# Designing a minibinder against TsaE

The target is the bacterial tRNA threonylcarbamoyladenosine biosynthesis protein TsaE.

Target sequence: MIEFNLRSPSITAQFGTSLGSVCEPGDIICLGGDLGAGKTSLAQHIAVGVGIDPQEYITSPTFAIVHEYQGRLPLYHMDFYRLSSSIEVIELGLDEYFYRSGLTVIEWYENALDILPSNSLLIDLEVVAQNRRRAMCHVLSNAWKTKLAAVTVLLDNQRD

Starting minibinder: MLSKKEKKKQLKEVFKILLKIVIEGAKMDDEALKYANFDDDDDDDSLEQLYDKFKKRAIKLYRKAKNKNKATKKLFAKVFKAGYMAFLALKNQ

Predicted structure:
Amino acid sequence: MIEFNLRSPSITAQFGTSLGSVCEPGDIICLGGDLGAGKTSLAQHIAVGVGIDPQEYITSPTFAIVHEYQGRLPLYHMDFYRLSSSIEVIELGLDEYFYRSGLTVIEWYENALDILPSNSLLIDLEVVAQNRRRAMCHVLSNAWKTKLAAVTVLLDNQRD
Amino acid sequence: MLSKKEKKKQLKEVFKILLKIVIEGAKMDDEALKYANFDDDDDDDSLEQLYDKFKKRAIKLYRKAKNKNKATKKLFAKVFKAGYMAFLALKNQ
Repeated sequence: MIEFNLRSPSITAQFGTSLGSVCEPGDIICLGGDLGAGKTSLAQHIAVGVGIDPQEYITSPTFAIVHEYQGRLPLYHMDFYRLSSSIEVIELGLDEYFYRSGLTVIEWYENALDILPSNSLLIDLEVVAQNRRRAMCHVLSNAWKTKLAAVTVLLDNQRD
Repeated sequence: MLSKKEKKKQLKEVFKILLKIVIEGAKMDDEALKYANFDDDDDDDSLEQLYDKFKKRAIKLYRKAKNKNKATKKLFAKVFKAGYMAFLALKNQ
């Protein structure tokens, strides 16, 4: 597990854009944390990092639909909040996106954890204070170790 | 402590058992037993690759199952969870 201290909204935005900048085809990023932890905002910053126009504005697809955007990679944005099990993800065909050549971003992944591919990056956002978050990154495989090291370097170069 | 080779062998056996459980519980054809066969897998597969194969095969079996009543859905959900927990247990040794 690797932790990032997101000490301001500006650092949180840079964390998201840094993540998007290192993403490769087939990558999956899963965002967890309580309501109001900033999952959708982080998804928006990741989208900016992939080169999606900020004016296309990423909104959460809470009603079990996929929002698709085009940056340097296709971005598939999903929200599993209303899903109670991995079986429901399969019944909706949402698991098929896990194997496409784009970037998949999933909010509220926890109920589908047991079907997520091993190359998934799991980021749990914790509210530490009003403007501060902690990002707890869990890696199921070695797929993200080099990319997360690159994100760390990018954030260290962007001091307040 | 198990070696990498012993961990792979144990995980293949667990996944084989779990897939046979859903095949039998969903009353699927004997043709479905091919999905539970990990004996032909490449010995170079990592634990992560074996786990990904297990998930793909379980999803395929779910889609092929003709009877998707509540009991069958619960069985598949339990098997997905059991596969995840077995993978974590061996990865974290």

All structures and binding effects described here come from computation, and none has been measured.

## N37D/K56E/Y62V

What happens when N37D, in a binder loop, accompanies K56E and Y62V in helix 3?

Result: The modelled interface deteriorates sharply, so the starting sequence remains the working design. Binder Lys56 rests against target Tyr99, a contact glutamate loses. Binder Tyr62 lies against target Ile87, Ile90 and Glu91 and hydrogen-bonds to Glu91, whereas valine reaches only Ile90. Position 37 has no lasting contact either way, making the helix swaps the likelier causes.

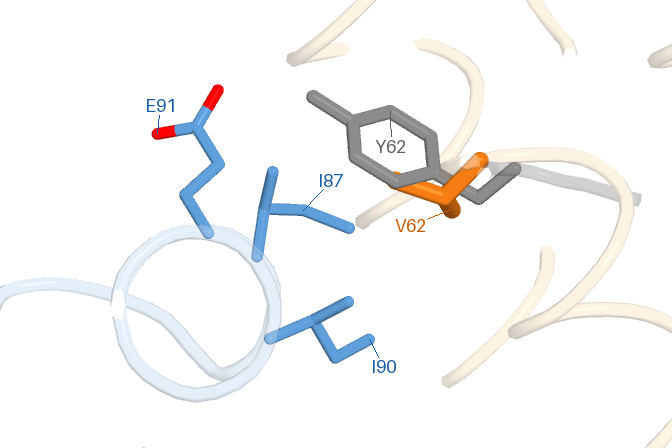
Y62V beside target Ile87, Ile90 and Glu91, with the old side chain gray, the new one orange and the target blue. Here and below, any dashes link polar atoms that lie close in one sampled model; the text follows the consensus of the predictions, so the two can differ.

## L19K/A77L/Y84R

How does the binder fare with L19K in helix 1 and A77L/Y84R in helix 4?

Result: Predicted binding is essentially unchanged, and the variant is set aside. Binder Ala77 only grazes target Ile87 and Asp114, while leucine settles against Ser85 and Ile87. Arg84 retains the tyrosine's contacts with target Leu113 and Asp114, and position 19 stays off the interface. The added packing, including binder Arg63 against target Ile90, brings no net benefit here.

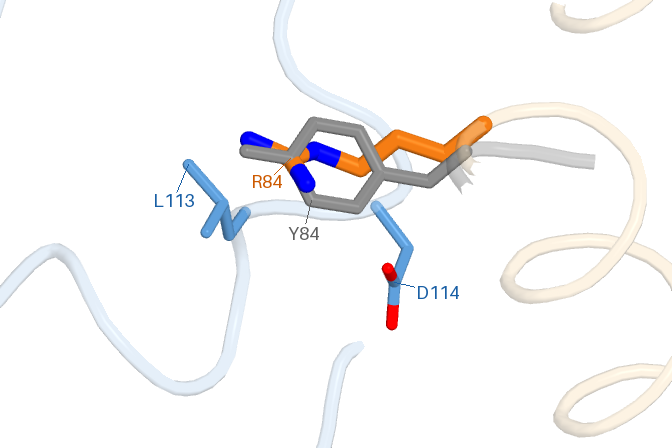
Y84R with target Leu113 and Asp114.

## K56L/R63K/A77L

What if A77L comes with K56L and R63K in helix 3?

Result: This combination is predicted to improve binding and becomes the working design. Binder Leu56 keeps the contact with target Tyr99, offering the ring an uncharged, nonpolar partner. Arg63 had a hydrogen bond to the target's Ile90 backbone and a salt bridge to Asp95; Lys63 packs against Ile90 and pairs with both Asp95 and Glu96. Leu77 again meets target Ser85 and Ile87.

Elsewhere, binder Ile59 gains target Ile115, while binder Tyr51 loses its hydrogen bond to the Asp114 backbone and Phe80 loses Ile87. Better charge pairing and nonpolar packing may outweigh these losses, but no single swap can take the credit.

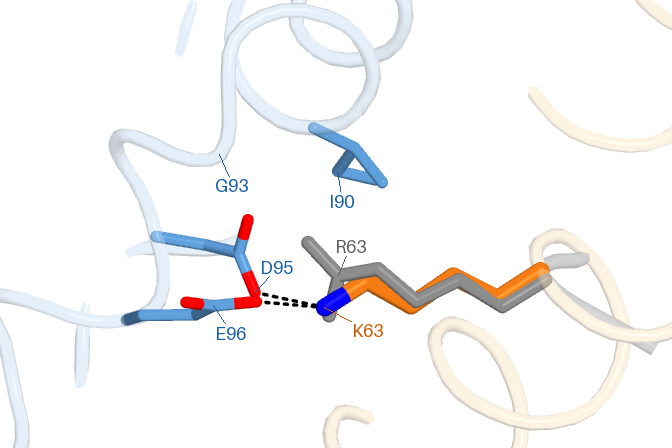
R63K with target Ile90, Gly93, Asp95 and Glu96.

## Y84R

What does Y84R do by itself?

Result: The model sees no appreciable change, and Tyr84 stays. In the working design, this binder tyrosine touches target Leu113, Asp114 and Leu140. Arginine keeps Leu113 and Asp114 without forming a salt bridge, and binder Glu48 slips off target Ser141. A long side chain seems to serve here as well as a ring.

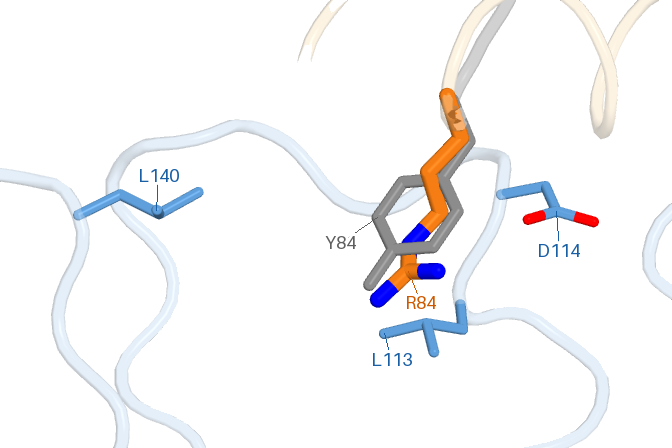
Y84R with target Leu113, Asp114 and Leu140.

## Y62Q

Can glutamine stand in for the binder's Tyr62?

Result: The variant is far less likely to bind, by the model, and is dropped. It cannot be placed reliably on the target, so its contacts are unknown. Glutamine can form hydrogen bonds but lacks the broad ring that covers target Ile87 and Ile90. Together with the valine variant, this suggests that the site needs both tyrosine's nonpolar surface and its reach to Glu91.

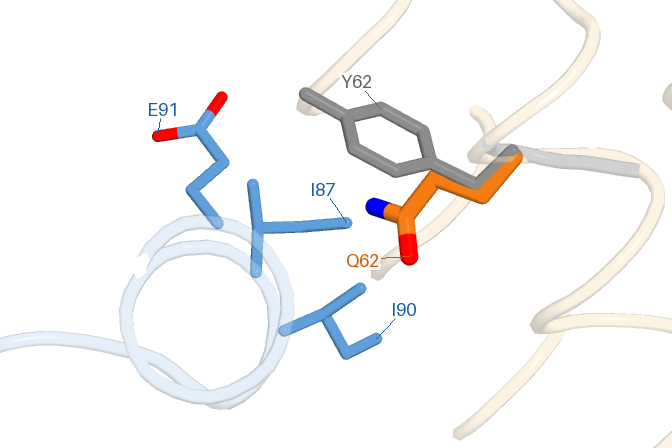
Y62Q overlaid on the earlier design's pose, with target Ile87, Ile90 and Glu91.

## F76I

What follows from exchanging a ring for a branched side chain with F76I, in helix 4?

Result: The swap is expected to reduce affinity, so Phe76 is kept. This binder phenylalanine only brushes target Ile87, and isoleucine actually packs against it, although binder Glu48 loses target Ser141. The contacts do not readily explain the outcome; perhaps the ring helps support the binder's own fold.

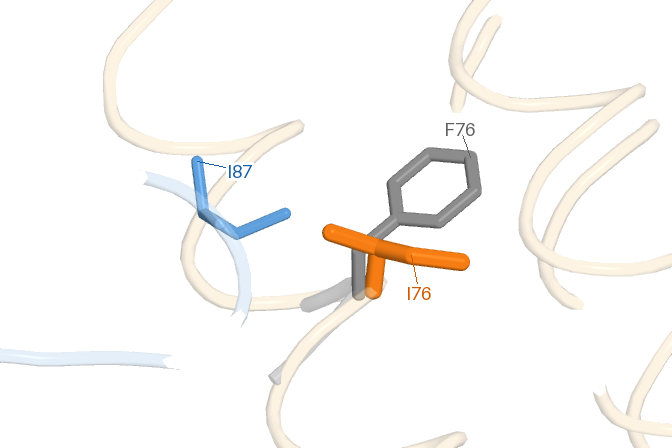
F76I beside target Ile87.

## A89I

Does extra bulk from A89I, later in helix 4, matter?

Result: Predicted affinity holds about level, and the swap is not adopted. Neither alanine nor isoleucine at binder position 89 makes sustained contact with the target, so the added nonpolar surface presumably has nothing to engage.

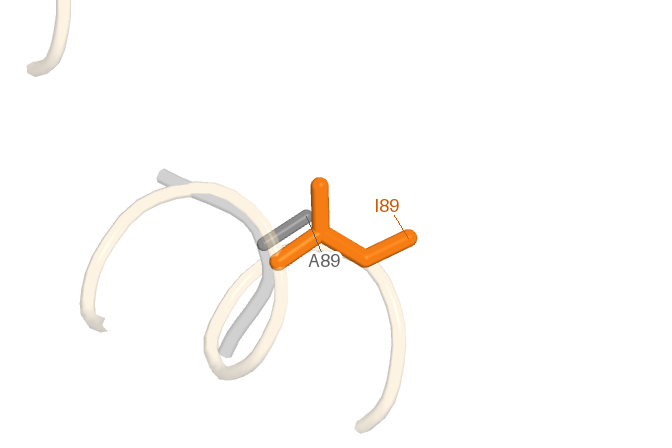
A89I, with no target residue near enough to draw.

## K55Y/K73F/K91L

What if three binder lysines lose their charge through K55Y/K73F/K91L?

Result: A large predicted loss follows, with no trustworthy docked structure, and the working design stands. Binder Lys55 had lain against target Ile115 and hydrogen-bonded to the Leu116 backbone. Lys73 had touched target Ile87 and formed a salt bridge with Glu91, while Lys91 had bonded to the Leu140 backbone. Lost polar pairing or ill-fitting rings could be responsible, but the effects cannot be separated.

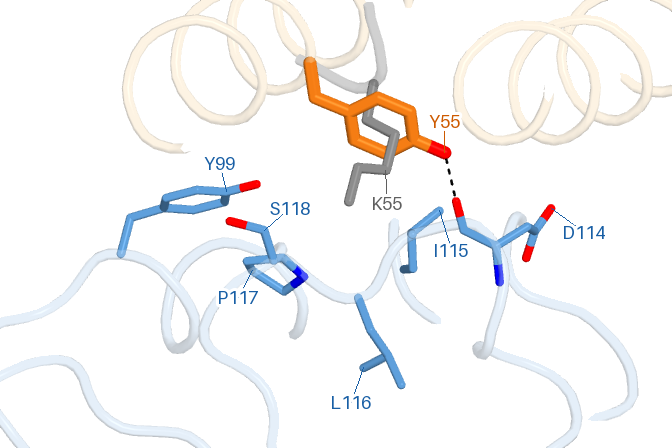
K55Y with target Tyr99, Asp114, Ile115, Leu116, Pro117 and Ser118.

## L56M/F76Y/F80S

How does the binder respond to L56M in helix 3 with F76Y/F80S in helix 4?

Result: These swaps are predicted to impair binding severely and are discarded. Binder Met56 preserves the contact with target Tyr99, and Tyr76 packs against target Ile87. Binder Phe80 had spanned target Ile90, Asp114 and Ile115; serine touches and hydrogen-bonds to Asp114 but leaves both isoleucines. That lost nonpolar coverage is a plausible cause, though F80S is not tested alone.

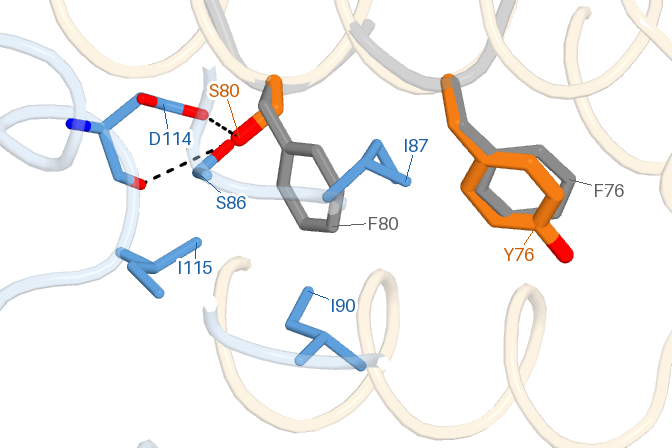
F80S and F76Y with target Ser86, Ile87, Ile90, Asp114 and Ile115.

## K81Y

What does a ring contribute when K81Y introduces it into helix 4?

Result: The modelled interface is about as good as before, and Lys81 remains. Lysine and tyrosine at this binder position both merely skim target Asp114, which suggests a tolerant spot at the rim.

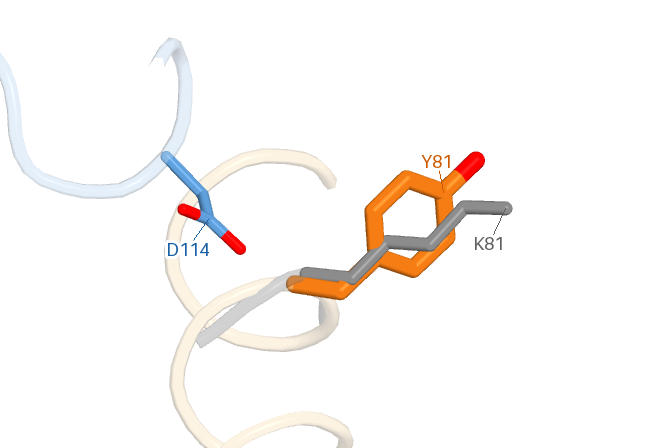
K81Y beside target Asp114.

## K63E

How does reversing a binder charge with K63E play out?

Result: The model predicts a steep loss and finds no convincing binding arrangement, so Lys63 is retained. Lysine here, like the original arginine, pairs with target Asp95, and it also reaches Glu96. Glutamate would face these acidic residues with a like charge, probably turning attraction into repulsion.

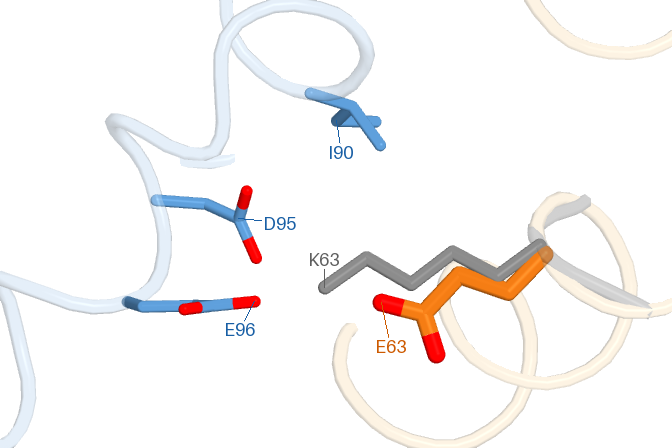
K63E superimposed on the earlier design's pose, with target Ile90, Asp95 and Glu96.

## D52Y/K63W/K81H

What about bringing in three rings through D52Y/K63W/K81H?

Result: Binding becomes much less likely in the model, which leaves the binder's placement uncertain, and the swaps are abandoned. Binder Asp52 had hydrogen-bonded to target Ser118 and its backbone, an arrangement bulky tyrosine may not reproduce. Tryptophan at 63 cannot form salt bridges with target Asp95 and Glu96. K81H seems the least likely culprit, since that position tolerates tyrosine.

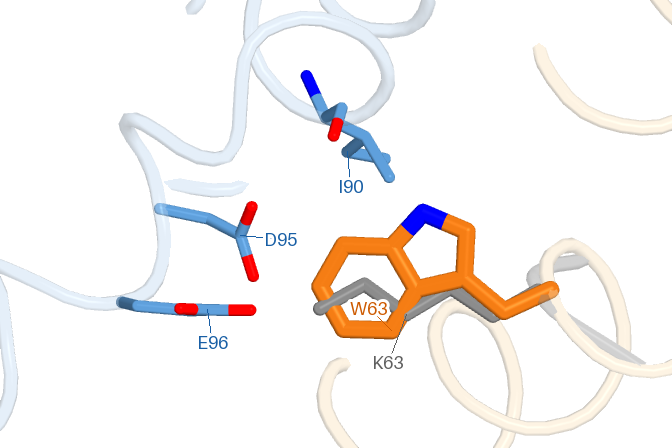
K63W laid onto the earlier design's pose, with target Ile90, Asp95 and Glu96.

## E48D/Y62Q/F80P

What is the combined effect of E48D/Y62Q in helix 3 and F80P in helix 4?

Result: The variant is expected to reduce affinity greatly, yields no dependable pose and is not kept. Y62Q alone already produces a large predicted loss. In addition, proline removes the binder's Phe80 ring from target Ile90 and Ile115 and may distort the helix. Aspartate shortens binder residue 48, which had touched target Ser118 and Ser141.

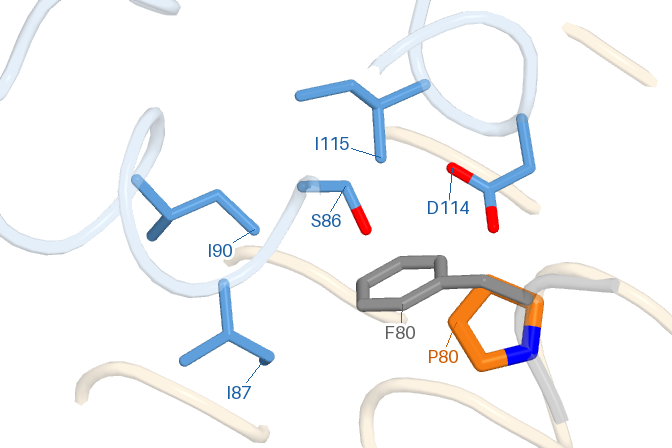
F80P placed on the earlier design's pose, with target Ser86, Ile87, Ile90, Asp114 and Ile115.

## K55L

What happens when K55L alone removes a charge from helix 3?

Result: The modelled interface improves, and this variant becomes the working design. Binder Leu55 keeps the contact with target Ile115 but gives up lysine's hydrogen bond to the Leu116 backbone, and binder Ile59 loses Ile115. Added contacts therefore do not explain the gain. Leucine may simply suit this nonpolar surface better, since it avoids partly burying a charge. The earlier tyrosine came with other swaps, so whether a ring fits remains open.

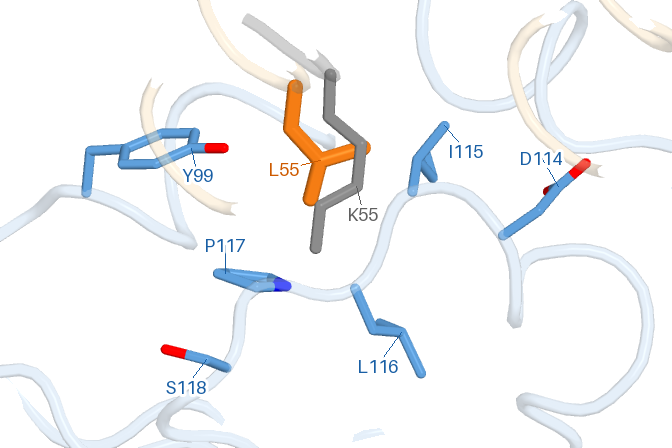
K55L with target Tyr99, Asp114, Ile115, Leu116, Pro117 and Ser118.

## E48N/Y51P/I59K

How does helix 3 take to E48N/Y51P/I59K?

Result: Predicted binding falls drastically, no credible complex emerges, and the working design is unchanged. Binder Tyr51 had only lightly touched target Asp114 and Leu116, but proline could disrupt its helix. Lysine puts a charge where binder Ile59 met nonpolar target Ile90, and asparagine may fall short of Glu48's partners, target Ser118 and Ser141. Any of these could contribute.

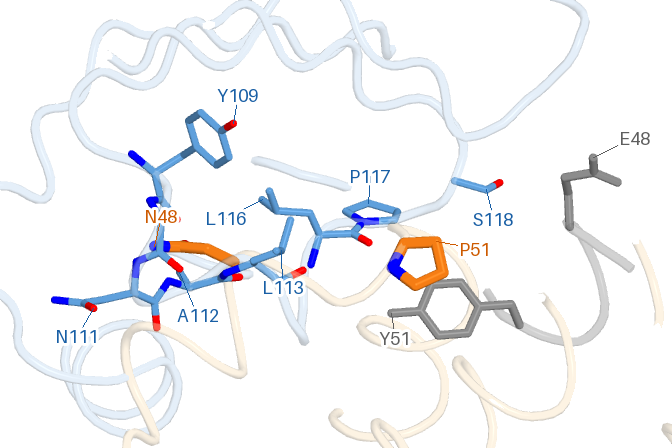
E48N and Y51P overlaid on the earlier design's pose, with target Tyr109, Glu110, Asn111, Ala112, Leu113, Leu116, Pro117 and Ser118.

## What TsaE wants from a binder

The best design carries K55L/K56L/R63K/A77L. It has a confidently modelled interface and is predicted to bind far better than the start.

Final sequence: MLSKKEKKKQLKEVFKILLKIVIEGAKMDDEALKYANFDDDDDDDSLEQLYDKFLLRAIKLYKKAKNKNKATKKLFLKVFKAGYMAFLALKNQ

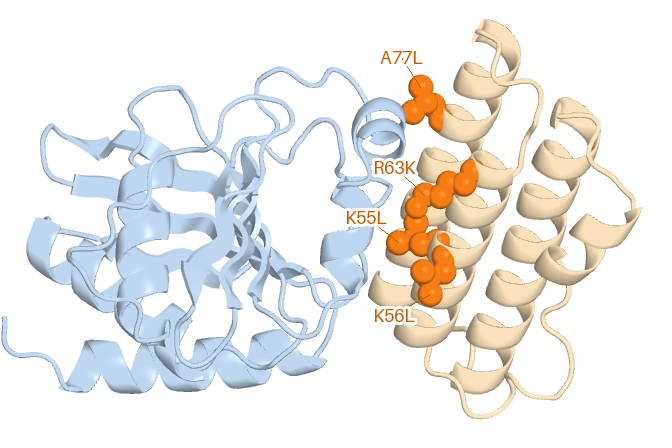
The final complex, with the target pale blue, the binder pale orange and side chains that differ from the start as orange spheres.

The predictions favor nonpolar coverage of target Ile87, Ile90, Tyr99 and Ile115, supplied by binder Leu55, Leu56, Ile59, Leu77 and Phe80, along with a tyrosine at 62 that also hydrogen-bonds to target Glu91. Single swaps support Leu55, Tyr62 and, beside this patch, Phe76; the others rest on contacts and combined swaps.

Around that core, the model favors a positive charge at binder position 63, facing target Asp95 and Glu96. The best design also keeps binder Lys73 paired with target Glu91, Asp52 bonded to Ser118, and Glu48 and Lys91 against Ser141 and Leu140, respectively. Binder positions 81, 84 and 89 tolerate the single swaps tried.

The predictions argue most clearly against an acid at 63 or giving up the ring at 62. With less certainty, they also discourage shrinking Phe80, placing a charge at 59 or an acid at 56, and introducing proline into either contacting helix.